Minibinder design against the terminase small subunit

The target is a terminase small subunit, part of the machinery that packages DNA into bacteriophage heads. The site is a mostly helical surface with adjoining loops, where a nonpolar patch lies among charged side chains. The binder is an 85-residue minibinder. All structures and mutation effects described here are computed predictions rather than measurements.

Target sequence: MSQDYVAMPEDFEDPRFAEHNQALFDEFIDLVIQGHDMRAAFALVFGMEVATDNYTGQRILCTQRNPYYKMRFKKRMEEMPLKDLWSVKGAIHNLVKLVRDPEVAASAKLNAIRELNIIYGITMIDENGNSKMGRSMDDFYKDFGEAAKEGEQFSRH

Starting binder: MKVYKINNLLLNGKGKLPEPVKLPALSTPNGNVEIEIDEDLTVYVYVDSPELEEIFENKEKYDIVVFYDPKTGTAEILIRRKRRR

In silico complex, binder last:
């Protein structure tokens, strides 16, 4: 038998596999709930060898079909504090990703920009008690941190 | 700031990069991380804290994954201490 066996997708759906690897499943579930990229989380937890081939997507799908995964995901989602799942900084990061994605429709990008304007305006109200417009989109992107930069990415030393 | 070379890249999509990529700085509780990826998919990680330096100087004790999505220009670096398995 091959010494370089890589677990096949059906292994990840097997309840016995999850039983023997509960700590790994739990860690993967927590990373997914926290919003990390699912392939990156899978690679970290189960190893790069199961996350770098054409079966990776099937392995992740089979993992999510595993009865252990389904039960623990629901339980962990209910237990995790909302502040750990969502924040103003996290919302800004996600909205900027949508705006920068060339495959996202223009209408969705405009909606994301509107939400960024609302978030940014709330942050700025405590300066003079009045939300101000007149900013260009270039100014808007400059005032947000690294996630909002357009065209110039690395201002750190 | 110290630089470390690693091979733990996950690229969303398959193949090579058409040109080198310098990613935005990522802030972590342990300090800042800057990432550069060359055309051969070699990853250069620049770190600015002793805690991160310890991690990258002792890579055998950690699982490290760098993820990059060329479509969105976003990246993550995930680090954990290895499990004993």
């Amino acid at each position: 038998m091959s010494q370089d066996y890589v677990a096949m997708p059906e292994d990840f759906e097997d309840p016995r596999f999850a039983e023997h690897n509960q700590a790994l499943f739990d860690e993967f579930i927590d990373l997914v709930i926290q919003g990390h990229d699912m392939r990156a989380a899978f690679a970290l937890v189960f190893g790069m060898e199961v996350a770098t081939d054409n079966y990776t997507g099937q392995r992740i799908l089979c993992t999510q079909r595993n009865p252990y995964y389904k039960m623990r995901f629901k339980k962990r989602m209910e237990e995790m504090p909302l502040k750990d799942l969502w924040s103003v900084k996290g919302a800004i990061h996600n909205l900027v990703k949508l705006v920068r994605d060339p495959e996202v429709a223009a209408s969705a990008k405009l909606n994301a920009i509107r939400e960024l304007n609302i978030i940014y305006g709330i942050t700025m109200i405590d300066e003079n008690g009045n939300s101000k417009m007149g900013r260009s989109m270039d100014d808007f992107y400059k005032d947000f941190g690294e996630a909002a930069k357009e065209g110039e990415q690395f201002s750190r030393h | 700031m110290k630089v470390y070379k690693i091979n733990n890249l996950l690229l969303n999509g398959k193949g090579k990069l058409p040109e080198p990529v310098k990613l935005p700085a990522l802030s972590t509780p342990n300090g800042n991380v800057e990432i550069e990826i060359d055309e051969d998919l070699t990853v250069y990680v620049y770190v600015d804290s002793p805690e991160l330096e310890e991690i990258f100087e002792n890579k055998e004790k950690y699982d490290i994954v760098v993820f990059y999505d060329p479509k969105t220009g976003t990246a993550e670096i995930l680090i954990r201490r290895k499990r004993r398995r």

In the starting model, binder residues Leu10, Val65, Phe67 and Leu78 project from beta strands and gather around target Ala40, with Val65 and Leu78 also reaching target Leu44. Binder Glu76 hydrogen-bonds to target His36 and the backbone of Asp37. Binder Arg80 and Arg83 form salt bridges with target Glu27, while binder Lys71 and Thr72 meet the target loop from Asp101 to Glu103. Each round mutates the reference, meaning the best design so far, and is judged against it.

Round 1 tries V65M/T72W, and against the target this variant is predicted to perform far worse than the reference. Binder Val65 rests on target Ala40, Ala43 and Leu44, and binder Thr72 on target Asp101. The variant cannot be placed with confidence, so its contacts are unknown. Both replacements are larger and may crowd the interface, but their effects cannot be separated.

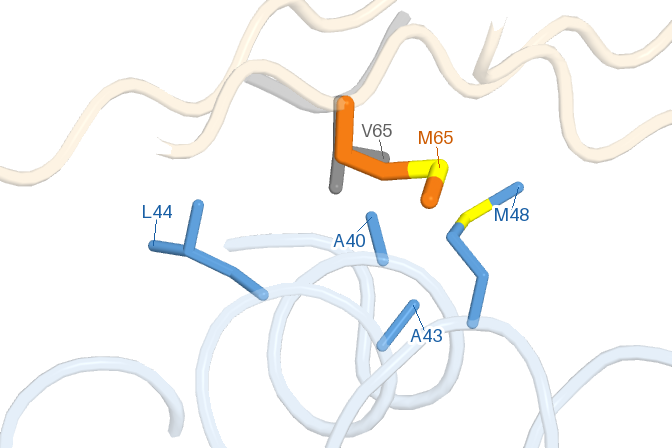
V65M, with the variant overlaid on the earlier pose, showing the old side chain in gray, the new one in orange, and target Ala40, Ala43, Leu44 and Met48 in blue. In every panel, a dashed line is a polar contact in that particular model; the text counts only contacts that most of the models share.

With K22W in round 2, the binder is predicted to bind about as tightly as the reference. Neither lysine nor tryptophan at this strand position makes a lasting target contact. The pose shifts and binder Leu10 loses touch with target Ala40, at no evident net cost. The mutation is not kept.

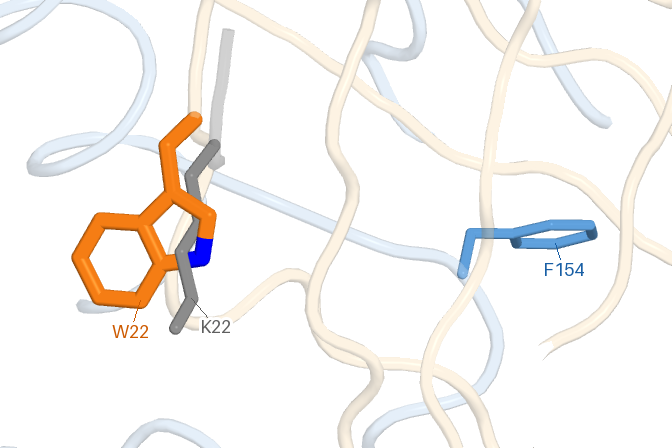
K22W, shown with target Phe154.

In round 3, predicted binding under K22R/R83K is preserved. Binder position 22 again has no steady partner, and Lys83 forms the same salt bridge to target Glu27 that arginine does. Either positive side chain seems to serve in this loop. The reference is unchanged.

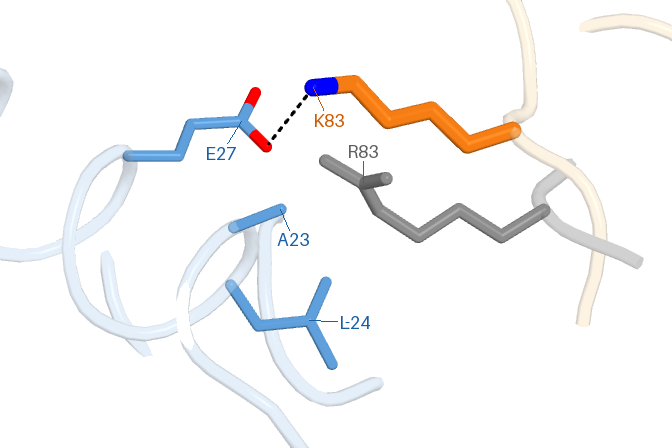
R83K, shown with target Ala23, Leu24 and Glu27.

The L10A variant of round 4 is modelled to engage the target less strongly than the reference does. Binder Leu10 reaches from its strand to target Arg39, Ala40 and Met48, whereas the alanine variant has no reliable pose. A methyl group is probably too short to cover that surface. Leucine stays.

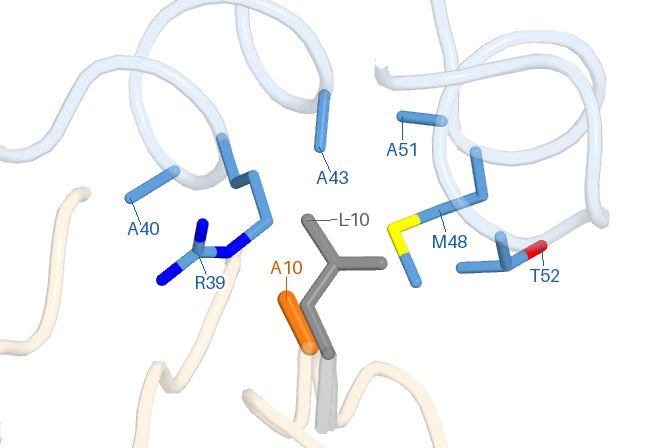
L10A, shown with target Arg39, Ala40, Ala43 and Met48.

For P29Y/E57D in round 5, predicted binding is much higher. Binder position 29 lies in a loop and position 57 in a helix, and neither holds a steady target contact before or after. The pose shifts, however, bringing binder Leu26 against target His36, Lys89 and Gly90. Packing is lost between binder Val65 and target Ala40, and between binder Arg80 and target Glu27. The new loop contacts may account for the gain, but they do not reveal which mutation causes the shift, or how. Both mutations enter the reference.

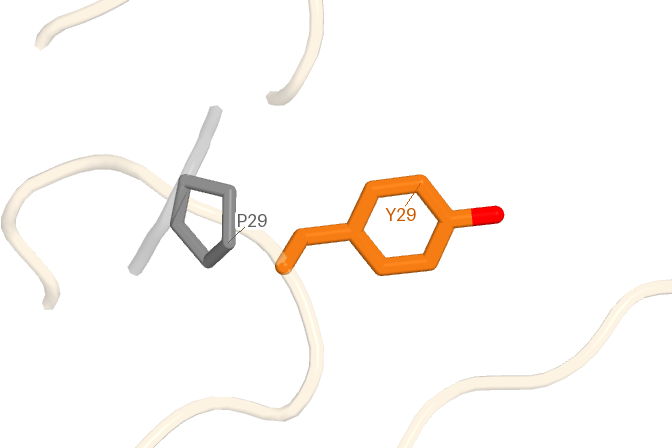
P29Y, with the old binder overlaid on the new pose and no target residue near enough to draw.

Round 6 tries G73K, and this variant is predicted to perform on par with the reference. This binder strand residue hydrogen-bonds to target Arg100 through its backbone, which lysine can do as well as glycine. The added side chain finds no partner, and glycine is retained.

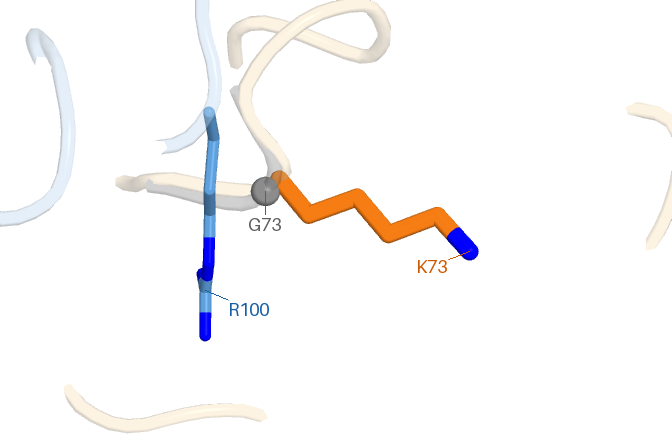
G73K, shown with target Arg100.

With L26F in round 7, the binder is predicted to bind more tightly. In the reference, binder Leu26 lies against target His36, Lys89, Gly90 and His93, and phenylalanine keeps the same neighbours. The gain therefore probably reflects a better fit: a broad, flat ring can lie against histidines and cover the helix surface that a glycine leaves open. L26F is carried forward.

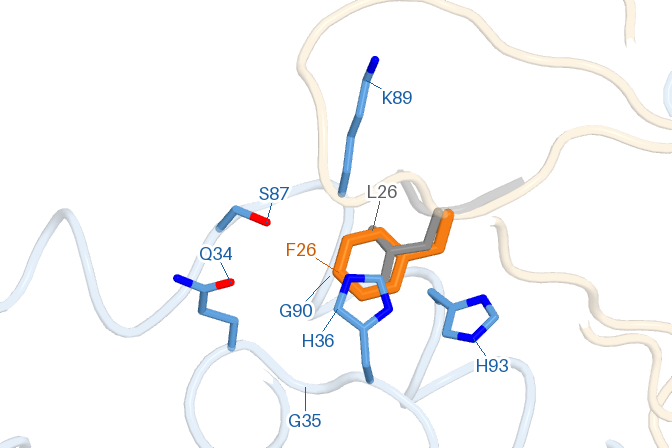
L26F, shown with target His36, Lys89, Gly90 and His93.

In round 8, predicted binding under F26N/K71I is impaired. Of the ring's former partners, the small, polar Asn26 keeps only target His93. Binder Ile71 still touches target Pro102 but cannot form the salt bridge that Lys71 makes with target Asp101 in the reference. Elsewhere, binder Asn8 and Leu10 gain target Met48, while the losses include the hydrogen bond from binder Asn32 to target Lys89. Either mutation could be responsible, and neither is kept.

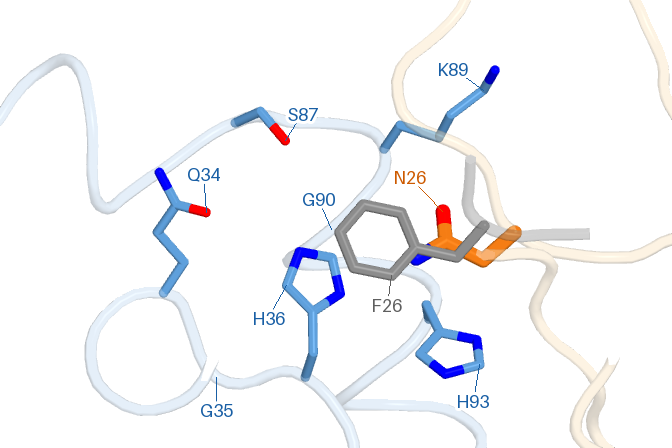
F26N, shown with target His36, Lys89, Gly90 and His93.

For K14E in round 9, predicted binding is steady. This binder loop position has no persistent target contact with either side chain, which probably explains why reversing its charge matters so little. The reference keeps lysine.

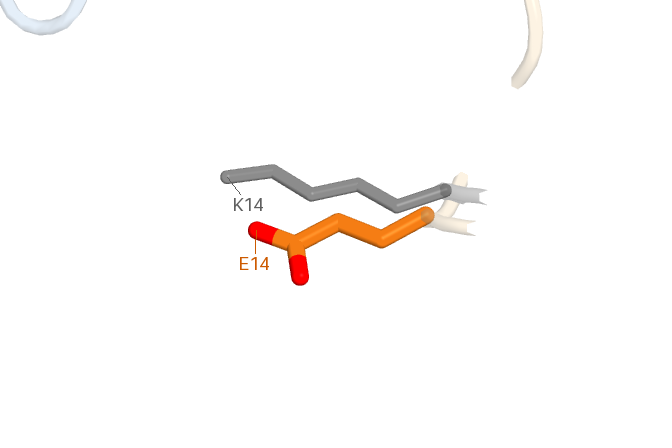
K14E, with no target residue near enough to draw.

The L10Q variant of round 10 is modelled to engage the target far less strongly than the reference does. Binder Leu10 sits against target Arg39 and Ala40, whereas glutamine only grazes these and nearby Ala43, Met48 and Ala51. Target Lys89 also trades its hydrogen bond with binder Asn32 for bonds to the backbone of binder Ser27 and Tyr29. Together with L10A, this suggests that position 10 needs both reach and nonpolar character. The mutation is dropped.

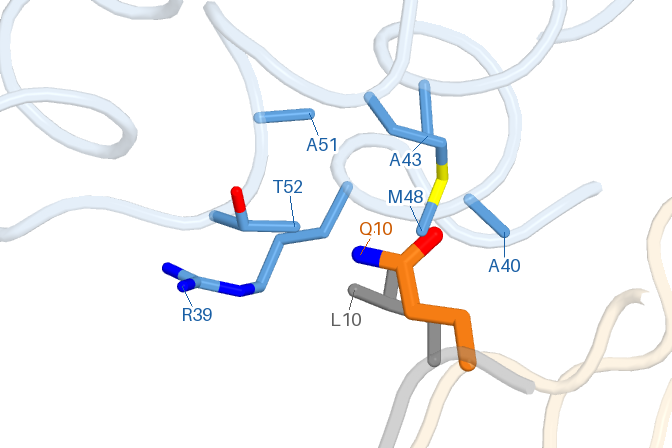
L10Q, shown with target Arg39, Ala40, Ala43, Met48 and Ala51.

Round 11 tries T28L/K71T, and this variant is predicted to perform far worse than the reference. Beforehand, binder Thr28 touches target His36, and binder Lys71 pairs with target Asp101 and leans on Pro102. Afterwards, the pose is too uncertain to read. Losing the positive charge at position 71 is a plausible cause shared with round 8, but the bulkier leucine could also disturb its own loop. The reference stands.

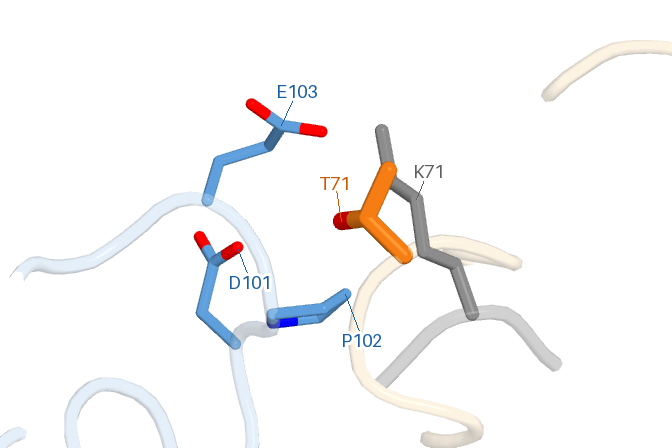
K71T, shown with target Asp101, Pro102 and Glu103.

With N32D/T72Q in round 12, the binder is predicted to bind less tightly. Binder Asp32 turns a hydrogen bond with target Lys89 into a salt bridge. Binder Gln72 keeps threonine's contacts with target Lys97 and Arg100 but loses Asp101, and neighbouring binder Lys71 loses its salt bridge to that aspartate. The looser hold on this target loop may outweigh the new charge pair, although Asp32 is never tested alone and could itself be unfavorable. Both mutations are set aside.

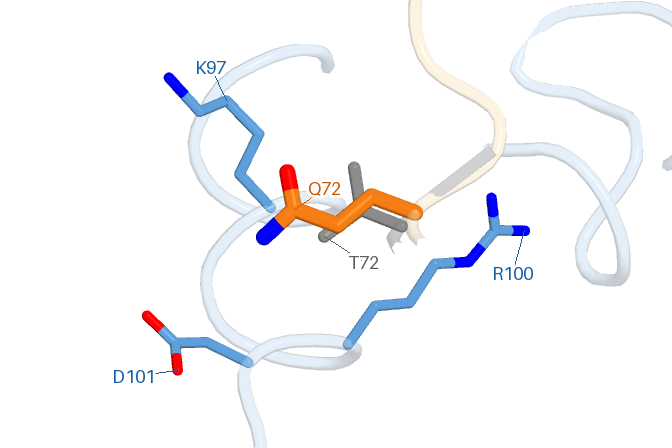
T72Q, shown with target Lys97, Arg100 and Asp101.

In round 13, predicted binding under L78Y is severely impaired. Binder Leu78 nestles among target His36, Ala40, Ala41 and Leu44. Tyrosine adds a hydrogen bond to the backbone of target Asp37 but loses Ala41. Among other rearrangements, binder Phe26 and Thr28 come away from target His36, and binder Asn32 from target Lys89. The long, rigid side chain probably fits this space poorly and unsettles the contacts around it. Leucine is retained.

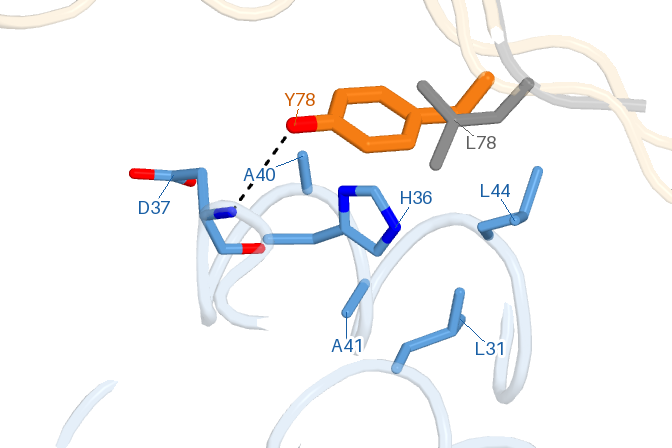
L78Y, shown with target His36, Asp37, Ala40, Ala41 and Leu44.

The F26W variant of round 14 is modelled to engage the target about as strongly as the reference does. Tryptophan keeps all of phenylalanine's partners and adds target Gly35, while binder Leu10 picks up target Met48. The site seems to accept either aromatic ring without rewarding the larger one, so Phe26 stays.

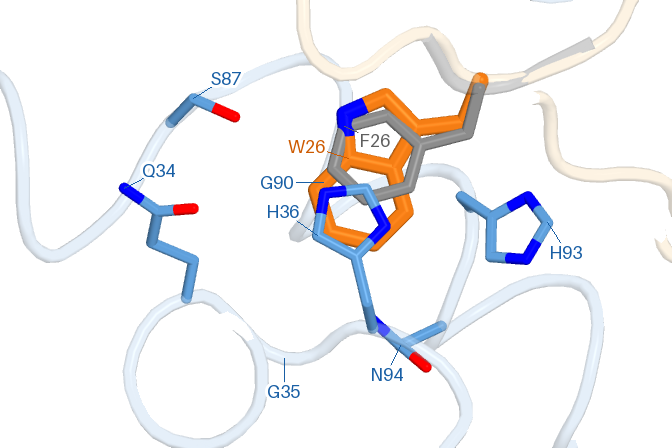
F26W, shown with target Gly35, His36, Gly90 and His93.

For R80V in round 15, predicted binding is lower. From its strand, binder Arg80 forms a salt bridge with target Glu27, lies along target Leu44 and Val45, and hydrogen-bonds to their backbone. Valine touches target Glu27, Leu31 and Leu44, but its side chain can make none of those polar bonds, which likely explains the drop. Binder Leu10 also loses target Arg39, and binder Leu78 loses target Leu44. Arginine is kept.

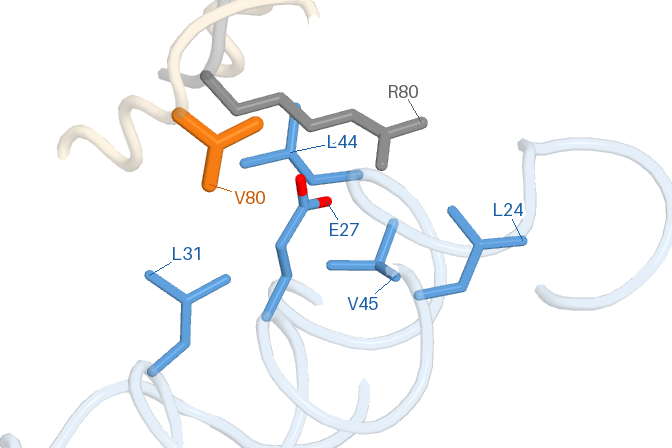
R80V, shown with target Glu27, Leu31, Leu44 and Val45.

The best design overall is the round 7 reference, which carries L26F/P29Y/E57D. It is predicted to bind far better than the starting binder, and its interface is modelled with confidence.

Final binder: MKVYKINNLLLNGKGKLPEPVKLPAFSTYNGNVEIEIDEDLTVYVYVDSPELEEIFDNKEKYDIVVFYDPKTGTAEILIRRKRRR

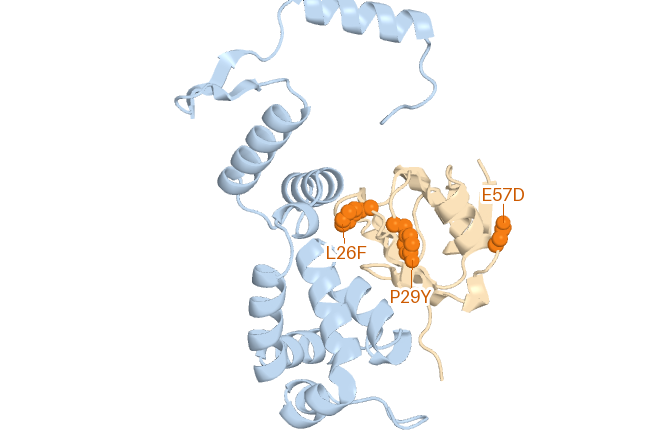
The final complex, with the target in pale blue, the binder in pale orange and the L26F/P29Y/E57D side chains as orange spheres.

Against this target, the predictions favor a nonpolar strand face, made of binder Leu10, Val65, Phe67 and Leu78, over the helix bearing target Ala40 and Leu44. They also favor an aromatic residue at binder position 26, either phenylalanine or tryptophan, against target His36, Lys89, Gly90 and His93. Position 26 first engages in the pose that comes with P29Y/E57D, so that pair is best kept together even though neither residue makes steady contact.

Around this core, the predictions favor arginine at binder position 80 for target Glu27 and the nearby backbone, while position 83 accepts arginine or lysine. Binder Lys71 and Thr72 appear worth keeping beside target Asp101, though they are only ever mutated alongside other residues. Binder Glu76 hydrogen-bonds to target His36 and His93 in the final model but is untested. The changes to avoid are a short or polar residue at position 10, tyrosine at 78, valine in place of the arginine at 80 and, less certainly, a small polar residue at 26. The substitutions tried at binder positions 14, 22 and 73 leave predicted binding about the same.